Designing a minibinder against the Ig-like domain of human TREM-1

A threonine in a surface loop sits at the heart of this site, touched by side chains from two helices of the starting binder. The target is the Ig-like V-type domain of human triggering receptor expressed on myeloid cells 1 (TREM-1), and the binder is an 80-residue miniprotein. All the complexes here are computer models, and the outcomes are predictions drawn from them, not measurements.

Target sequence: EEKYELKEGQTLDVKCDYTLEKFASSQKAWQIIRDGEMPKTLACTERPSKNSHPVQVGRIILEDYHDHGLLRVRMVNLQVEDSGLYQCVIYQPPKEPHMLFDRIRLVVT

Starting binder: SEANEQRFYFLLNKIARLMRIAREERAKNGPDSPELKRLLAELEYNVGKLEAFPIEEENYEEQERYRIKYIDRARKLLAQ

A model of the two together, with the target as the first chain:
Amino acid sequence: EEKYELKEGQTLDVKCDYTLEKFASSQKAWQIIRDGEMPKTLACTERPSKNSHPVQVGRIILEDYHDHGLLRVRMVNLQVEDSGLYQCVIYQPPKEPHMLFDRIRLVVT
Amino acid sequence: SEANEQRFYFLLNKIARLMRIAREERAKNGPDSPELKRLLAELEYNVGKLEAFPIEEENYEEQERYRIKYIDRARKLLAQ
């Protein structure tokens, strides 16, 4: 897991690299992981995922850059309550979500 | 197996991430950056894992194509 330490009001800006061409059209999701629970999807791209088309769910903004194999995840105006463990995934039910890279430990103070 | 497939693409994604970050670091702070040296060492380690990855027979055609492509890109970056 990678640790990010940020202050209230700042923006978390995470770049989730994926295998170019393999996953370009796949639906991507930003999930929070809480102890003893299945991962919870906080935001996801469309199905199929649209190139360079921002999707906003509350303070979370996802933008998928197909040309670079990159999902950009922003969480704006961070609150202390946003502290937690997160992951970028390929969301492909009924298959299990596929993690794009190591989980993010966010600490907001 | 699904687990083996996920491990393969997870490794490819990690290598893609390391290449992007290393390129950004080199552009920003030059070829002698200590952080660049750390990133390139990590990239080389993960390239070794990709070279040795146990690709399953049912996935061989697709995964071998991706393996060759990503090793080639990573080795070019490491040689700069």

On binder helix 1, Tyr9 and Asn13 meet that threonine, target Thr19. Binder Phe10 lies against target Met99, Leu100 and Phe101, while binder Arg17 and Arg20 pair with Asp17 on a target strand. Binder helix 3 covers the target from Thr19 to Lys22.

1. The predicted verdict on Q6N+E64R is an improved binder. Binder Asn6, on helix 1, rests against target His98 as the longer glutamine did, and position 64, on helix 3, has no lasting target contact with either charge. The contacts do not explain the gain. Both replacements are carried forward.

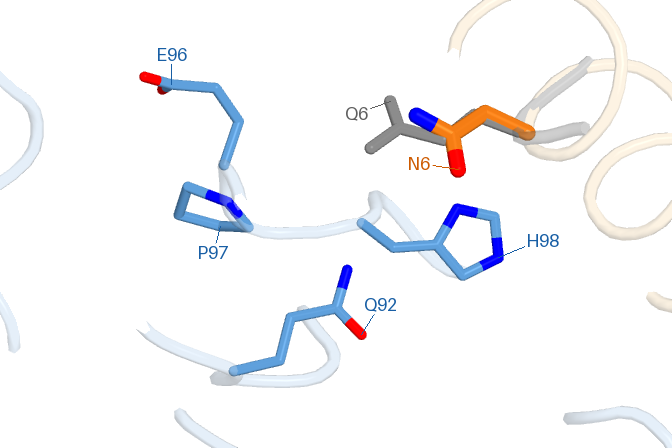
Q6N beside target Glu96, Pro97 and His98, with the old side chain in gray, the new one in orange and target residues in blue. These views use one predicted model apiece and draw its polar contacts as dashes; only those that persist from model to model count as bonds in the text.

2. The E2Q+R20H variant is predicted to bind far less strongly than the best design so far, and no reliable complex emerges. Binder Glu2 only grazed target Lys95 and Glu96, whereas binder Arg20 lay against target Lys15 and formed a salt bridge with Asp17. A shorter, mostly neutral histidine probably cannot maintain that pairing, though the replacements are not tested separately.

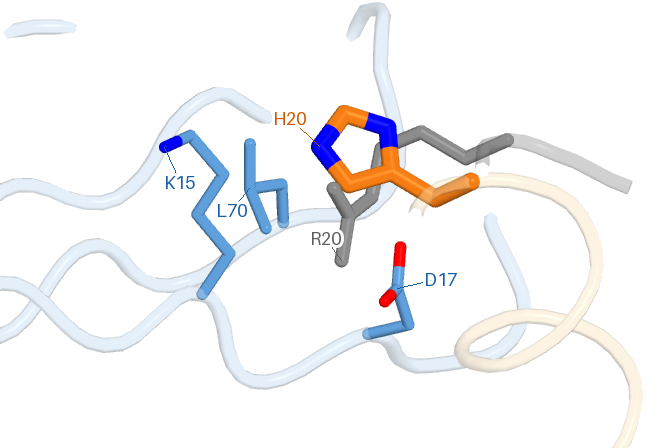
R20H near target Lys15, Asp17 and Leu70.

3. With A16K, the modelled interaction loses strength against the best design so far. Binder Ala16, on helix 1, hardly reached target Asp17. The lysine lies against it and hydrogen bonds to the backbone of target Tyr18, His68 and Gly69. However, binder Tyr9 loses contact with target Thr19, and binder Asn13 loses its bond to the target Leu100 backbone. The long side chain seems to gain its contacts by unsettling its neighbours.

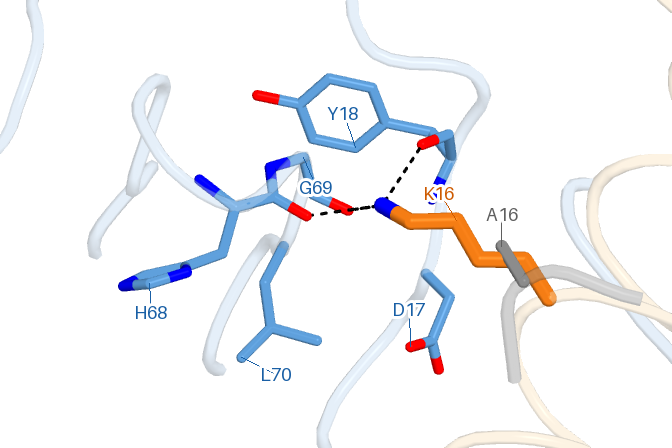
A16K among target Asp17, Tyr18, His68 and Gly69.

4. According to the prediction, Y9E+L12Q+N13I makes the binder far worse at holding the target, with no dependable placement. Binder Tyr9 covered target Thr19, Lys22 and Phe23, while binder Leu12 just brushed Thr19. Binder Asn13 hydrogen bonded to the target's Thr19 side chain and to its backbone at Thr19 and Leu100. Isoleucine cannot make those bonds and glutamate lacks a ring, so either loss could matter.

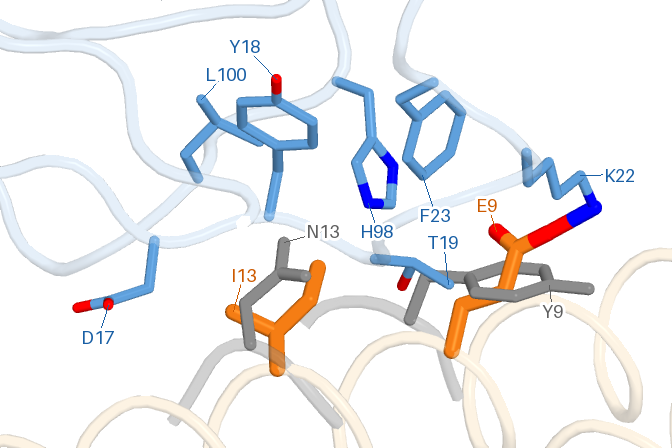
N13I and Y9E facing target Thr19, Lys22, Phe23 and Leu100.

5. The I68Q variant is expected to bind more tightly than the best design so far. Neither side chain at this helix 3 position touches the target consistently, but binder Tyr66, Lys69 and Tyr70 all gain contacts with target Glu21. Tyr66 meanwhile gives up target Thr19 and a bond to the Lys22 backbone. The benefit may be indirect, through a small shift of the helix. Gln68 is kept.

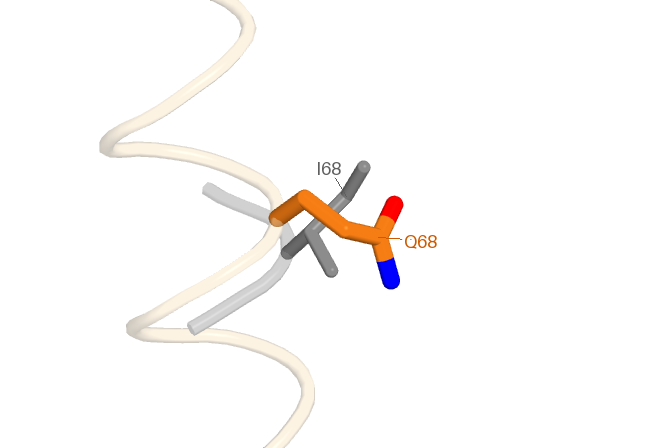
I68Q, with no target residue close enough to be drawn.

6. For R64E+K69E, the computed verdict is an impaired binder. Binder position 64 still makes no regular contact, but Glu69 loses the hold that Lys69 had on target Glu21, and binder Tyr66 and Tyr70 let go of that residue too. Repulsion between binder Glu69 and target Glu21 is a plausible cause, although this pair of replacements cannot prove it.

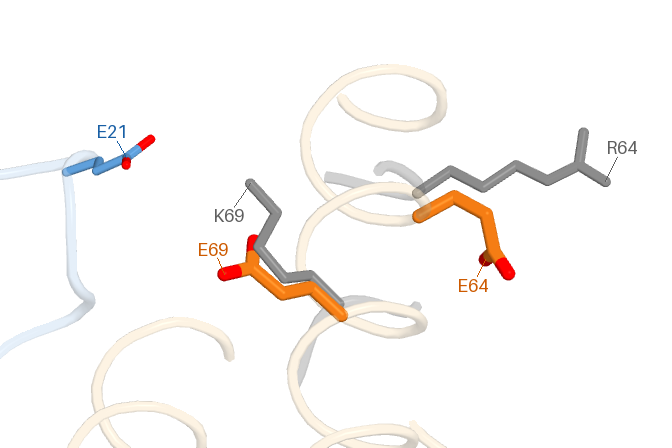
K69E and R64E with target Glu21.

7. Binding by the R17I+K69H variant is predicted to be far weaker than for the best design so far, and the model settles on no clear complex. Binder Arg17 had paired with target Asp17, bonded to the Lys15 backbone and leaned on Phe101, while binder Lys69 touched target Glu21. Short, branched isoleucine may be unable to span the arginine's site, but the histidine could share the blame.

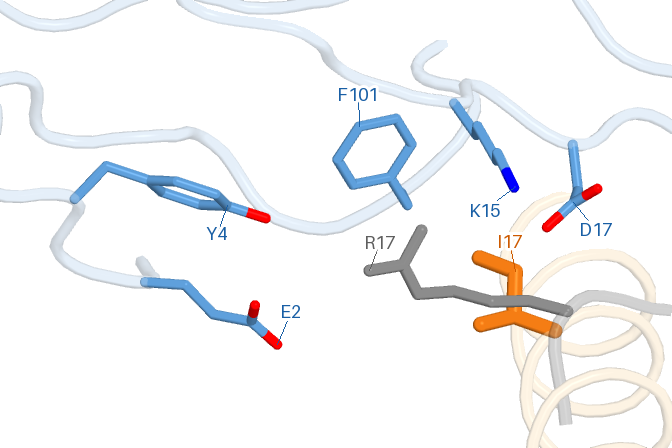
R17I near target Lys15, Asp17 and Phe101.

8. The computed interaction of A3E+N6Q+I71L weakens relative to the best design so far. Binder positions 3 and 71 remain without stable target contacts. Binder Gln6 meets target His98 more fully than Asn6 and bonds to the Pro97 backbone, but binder Arg17 loses its salt bridge to target Asp17 and its bond to the Lys15 backbone. A gain near the start of helix 1 may be costing contacts farther along.

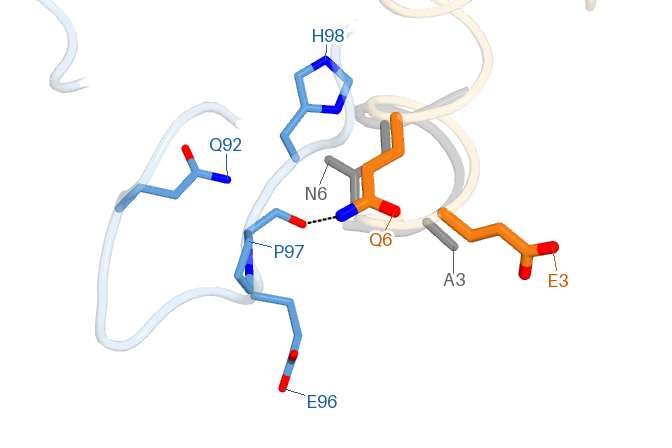
N6Q and A3E near target Glu96, Pro97 and His98.

9. The prediction has E2H+Y9D+R17H holding the target far worse, without a trustworthy binding position. Binder Glu2 had bonded to the target Glu96 backbone, binder Tyr9 covered target Thr19, Lys22 and Phe23, and binder Arg17 paired with target Asp17. Changing all these helix 1 residues together probably removes too much support, and their separate costs are unknown.

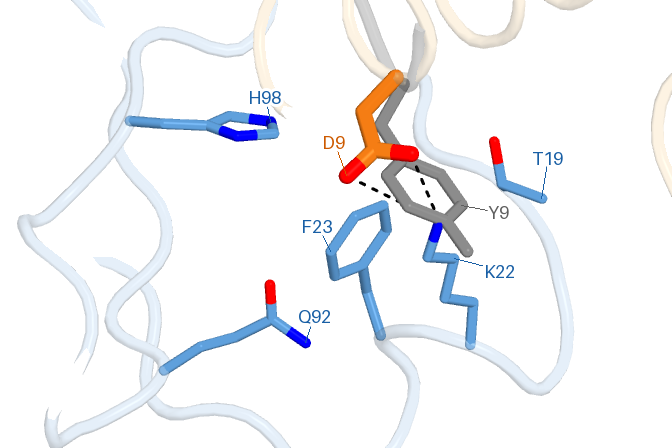
Y9D facing target Thr19, Lys22 and Phe23.

10. The R73Y variant is modelled as binding about as tightly as the best design so far. On helix 3, binder Arg73 formed a salt bridge with target Glu21, whereas the tyrosine only skims target Leu20. Either that bridge adds little, or the renewed contacts of binder Tyr66 with target Thr19 and Lys22 compensate. Arg73 stays.

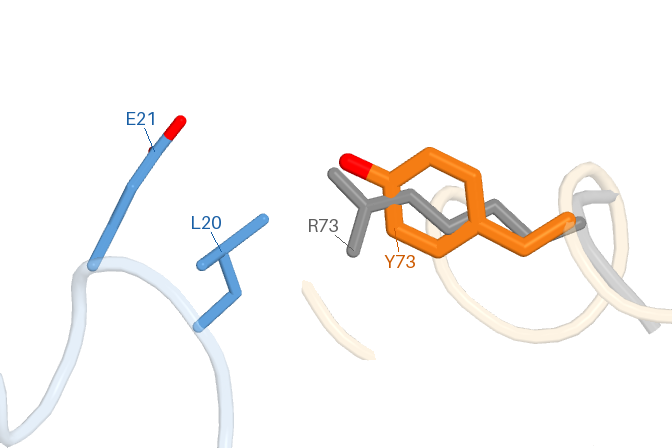
R73Y beside target Leu20 and Glu21.

11. The predicted verdict on F10Y is a severely impaired binder. Binder Phe10 sat against target Leu100 and Phe101. Tyrosine keeps those contacts, adds target Met99 and hydrogen bonds to Asp102, while binder Asn13 loses its bond to the target Leu100 backbone. The hydroxyl may be costly to bury or may displace the helix, but the contacts hardly explain so large a drop.

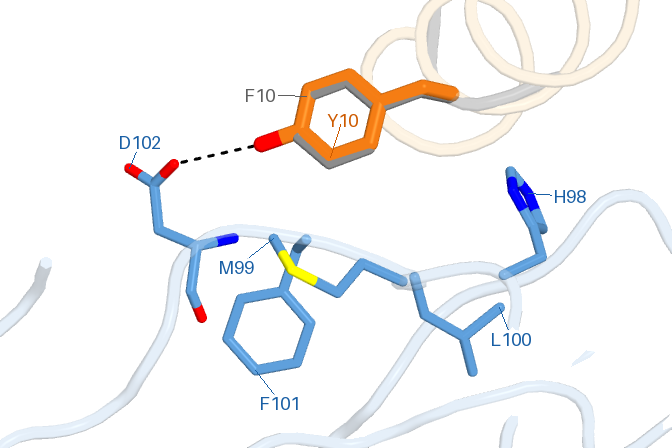
F10Y against target Met99, Leu100, Phe101 and Asp102.

12. The Y9E+N13L+K69H variant is computed to bind far less strongly than the best design so far, and it cannot be placed with confidence. It removes the binder's ring over target Thr19, Lys22 and Phe23, its amide bonded to target Thr19, His98 and Leu100, and its lysine beside target Glu21. As in trial 4, an acid at position 9 accompanies a nonpolar residue at 13, so their effects remain entangled.

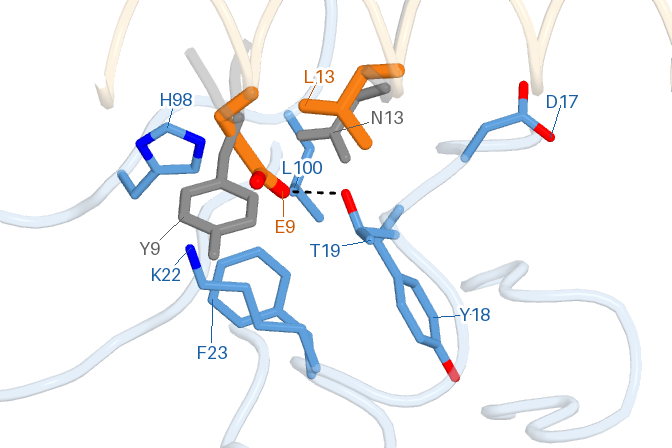
N13L and Y9E near target Thr19, Phe23, His98 and Leu100.

13. With N13D, the predicted interaction gains a little strength over the best design so far. Binder Asp13 still touches target Tyr18 and hydrogen bonds to Thr19 and His98, although the contacts with Leu100 disappear. Aspartate has nearly the shape of asparagine and accepts hydrogen bonds well, which probably explains why it fits. It is carried forward.

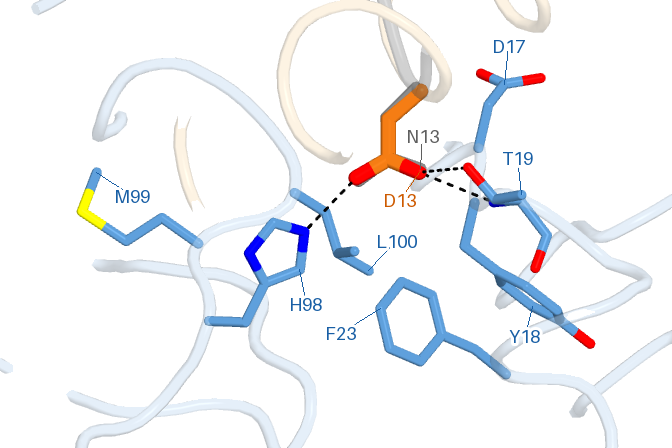
N13D among target Tyr18, Thr19, His98 and Leu100.

14. According to the prediction, D13M+R17F+Y66D leaves the binder far worse at holding the target, with no convincing complex. Methionine is poorly suited to the bonds binder Asp13 made with target Thr19 and His98. Phenylalanine cannot copy the bond from binder Arg17 to the target Lys15 backbone, and binder Asp66 lacks the ring that covered target Glu21 and Lys22. Any of these could contribute.

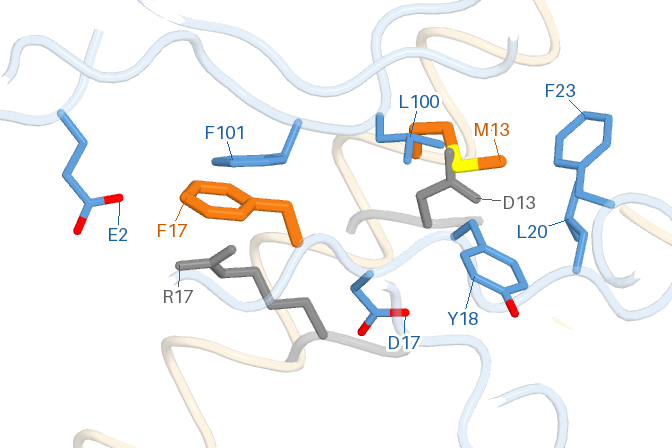
D13M and R17F near target Asp17, Tyr18, Leu100 and Phe101.

15. The Y66K variant is expected to bind far less tightly than the best design so far. Binder Tyr66 lay across target Glu21 and Lys22, while the lysine scarcely reaches Thr19 and Glu21. Binder Asp13 also loses its bond to target His98, and new salt bridges elsewhere do not rescue the design. This short target helix appears to prefer a broad ring to a flexible, charged chain.

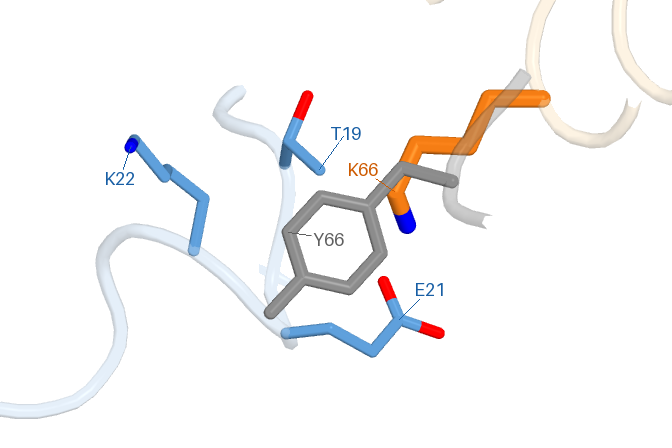
Y66K beside target Thr19, Glu21 and Lys22.

16. For D13N+R64E+K69L, the computed verdict is a slightly improved binder. Binder Asn13 regains its contact and backbone bond with target Leu100, and position 64 still has no steady partner. Binder Leu69 rests on target Glu21 as the lysine did, suggesting that a hydrocarbon surface can serve there without a positive charge. No single replacement can take the credit, and all are kept.

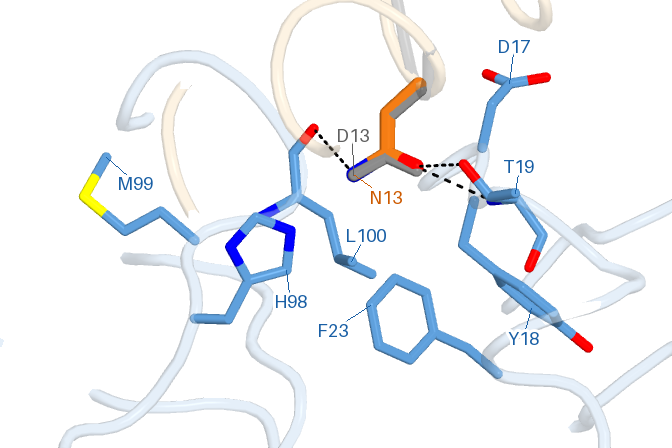
D13N among target Tyr18, Thr19, His98 and Leu100.

17. The E2W+N6H variant is predicted to bind about as strongly as the best design so far. Binder Trp2 leans on target Glu96 where the glutamate bonded to its backbone, and binder His6 meets target His98 more fully than Asn6. Larger rings at this end of helix 1 seem to exchange contacts without net benefit, and neither is kept.

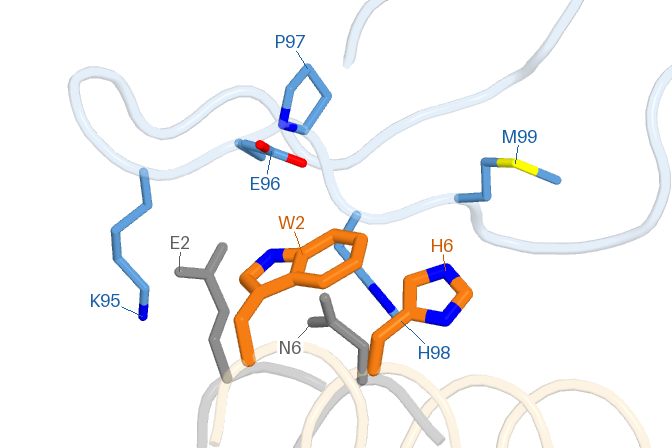
E2W and N6H near target Lys95, Glu96 and His98.

18. With R17Y, the modelled interaction roughly keeps the strength of the best design so far. Binder Tyr17 still lies against target Asp17 and Phe101, but lacks the arginine's salt bridges to target Glu2 and Asp17 and its bond to the Lys15 backbone. Charge therefore looks dispensable here, a caution against blaming position 17 alone in trials 7, 9 and 14. Arg17 stays.

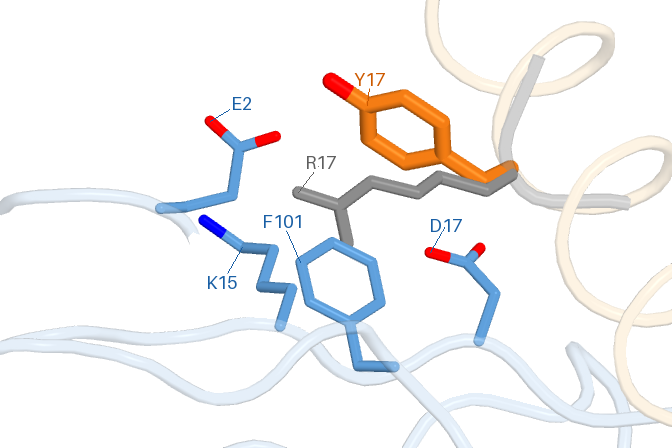
R17Y beside target Glu2, Lys15, Asp17 and Phe101.

The best design overall comes from trial 16 and differs from the start by Q6N+I68Q+K69L. It is predicted to bind far better than the starting binder, with a confidently modelled interface.

Final binder: SEANENRFYFLLNKIARLMRIAREERAKNGPDSPELKRLLAELEYNVGKLEAFPIEEENYEEQERYRQLYIDRARKLLAQ

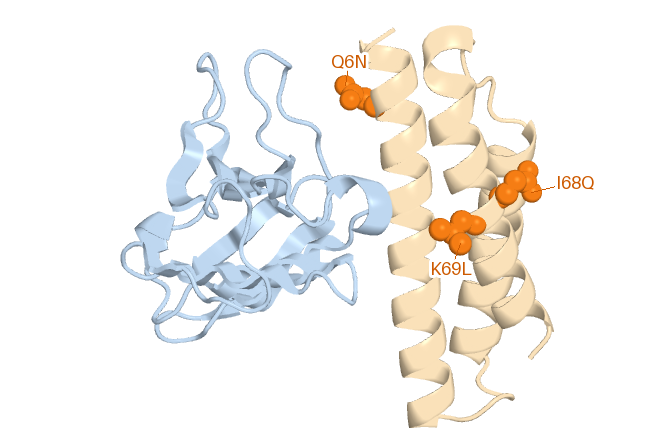
The whole final complex, with the target in pale blue, the binder in pale orange and side chains that differ from the start as orange spheres.

So what does this target want? On binder helix 1, the predictions favor tyrosine at 9 over target Thr19, Lys22 and Phe23, phenylalanine at 10 against target Leu100 and Phe101, and asparagine or aspartate at 13 to bond with target Thr19 and His98. Beside target Asp17, they favor a small residue at binder position 16, arginine or tyrosine at 17, and arginine at 20. The evidence for positions 9 and 20 comes only from combined replacements.

On binder helix 3, they favor tyrosine at 66 and leucine or lysine at 69 against target Glu21, with glutamine at 68 away from the contact surface. Binder Glu62 and Tyr70 also touch the target but are never varied, and position 73 tolerates losing its charge. The predictions argue against tyrosine at 10 and lysine at 16 or 66, and against combinations that put an acid at 9 or 69 or a nonpolar residue at 13. They tend to favor preserving the fit around target Thr19 over adding hydrogen bonds nearby.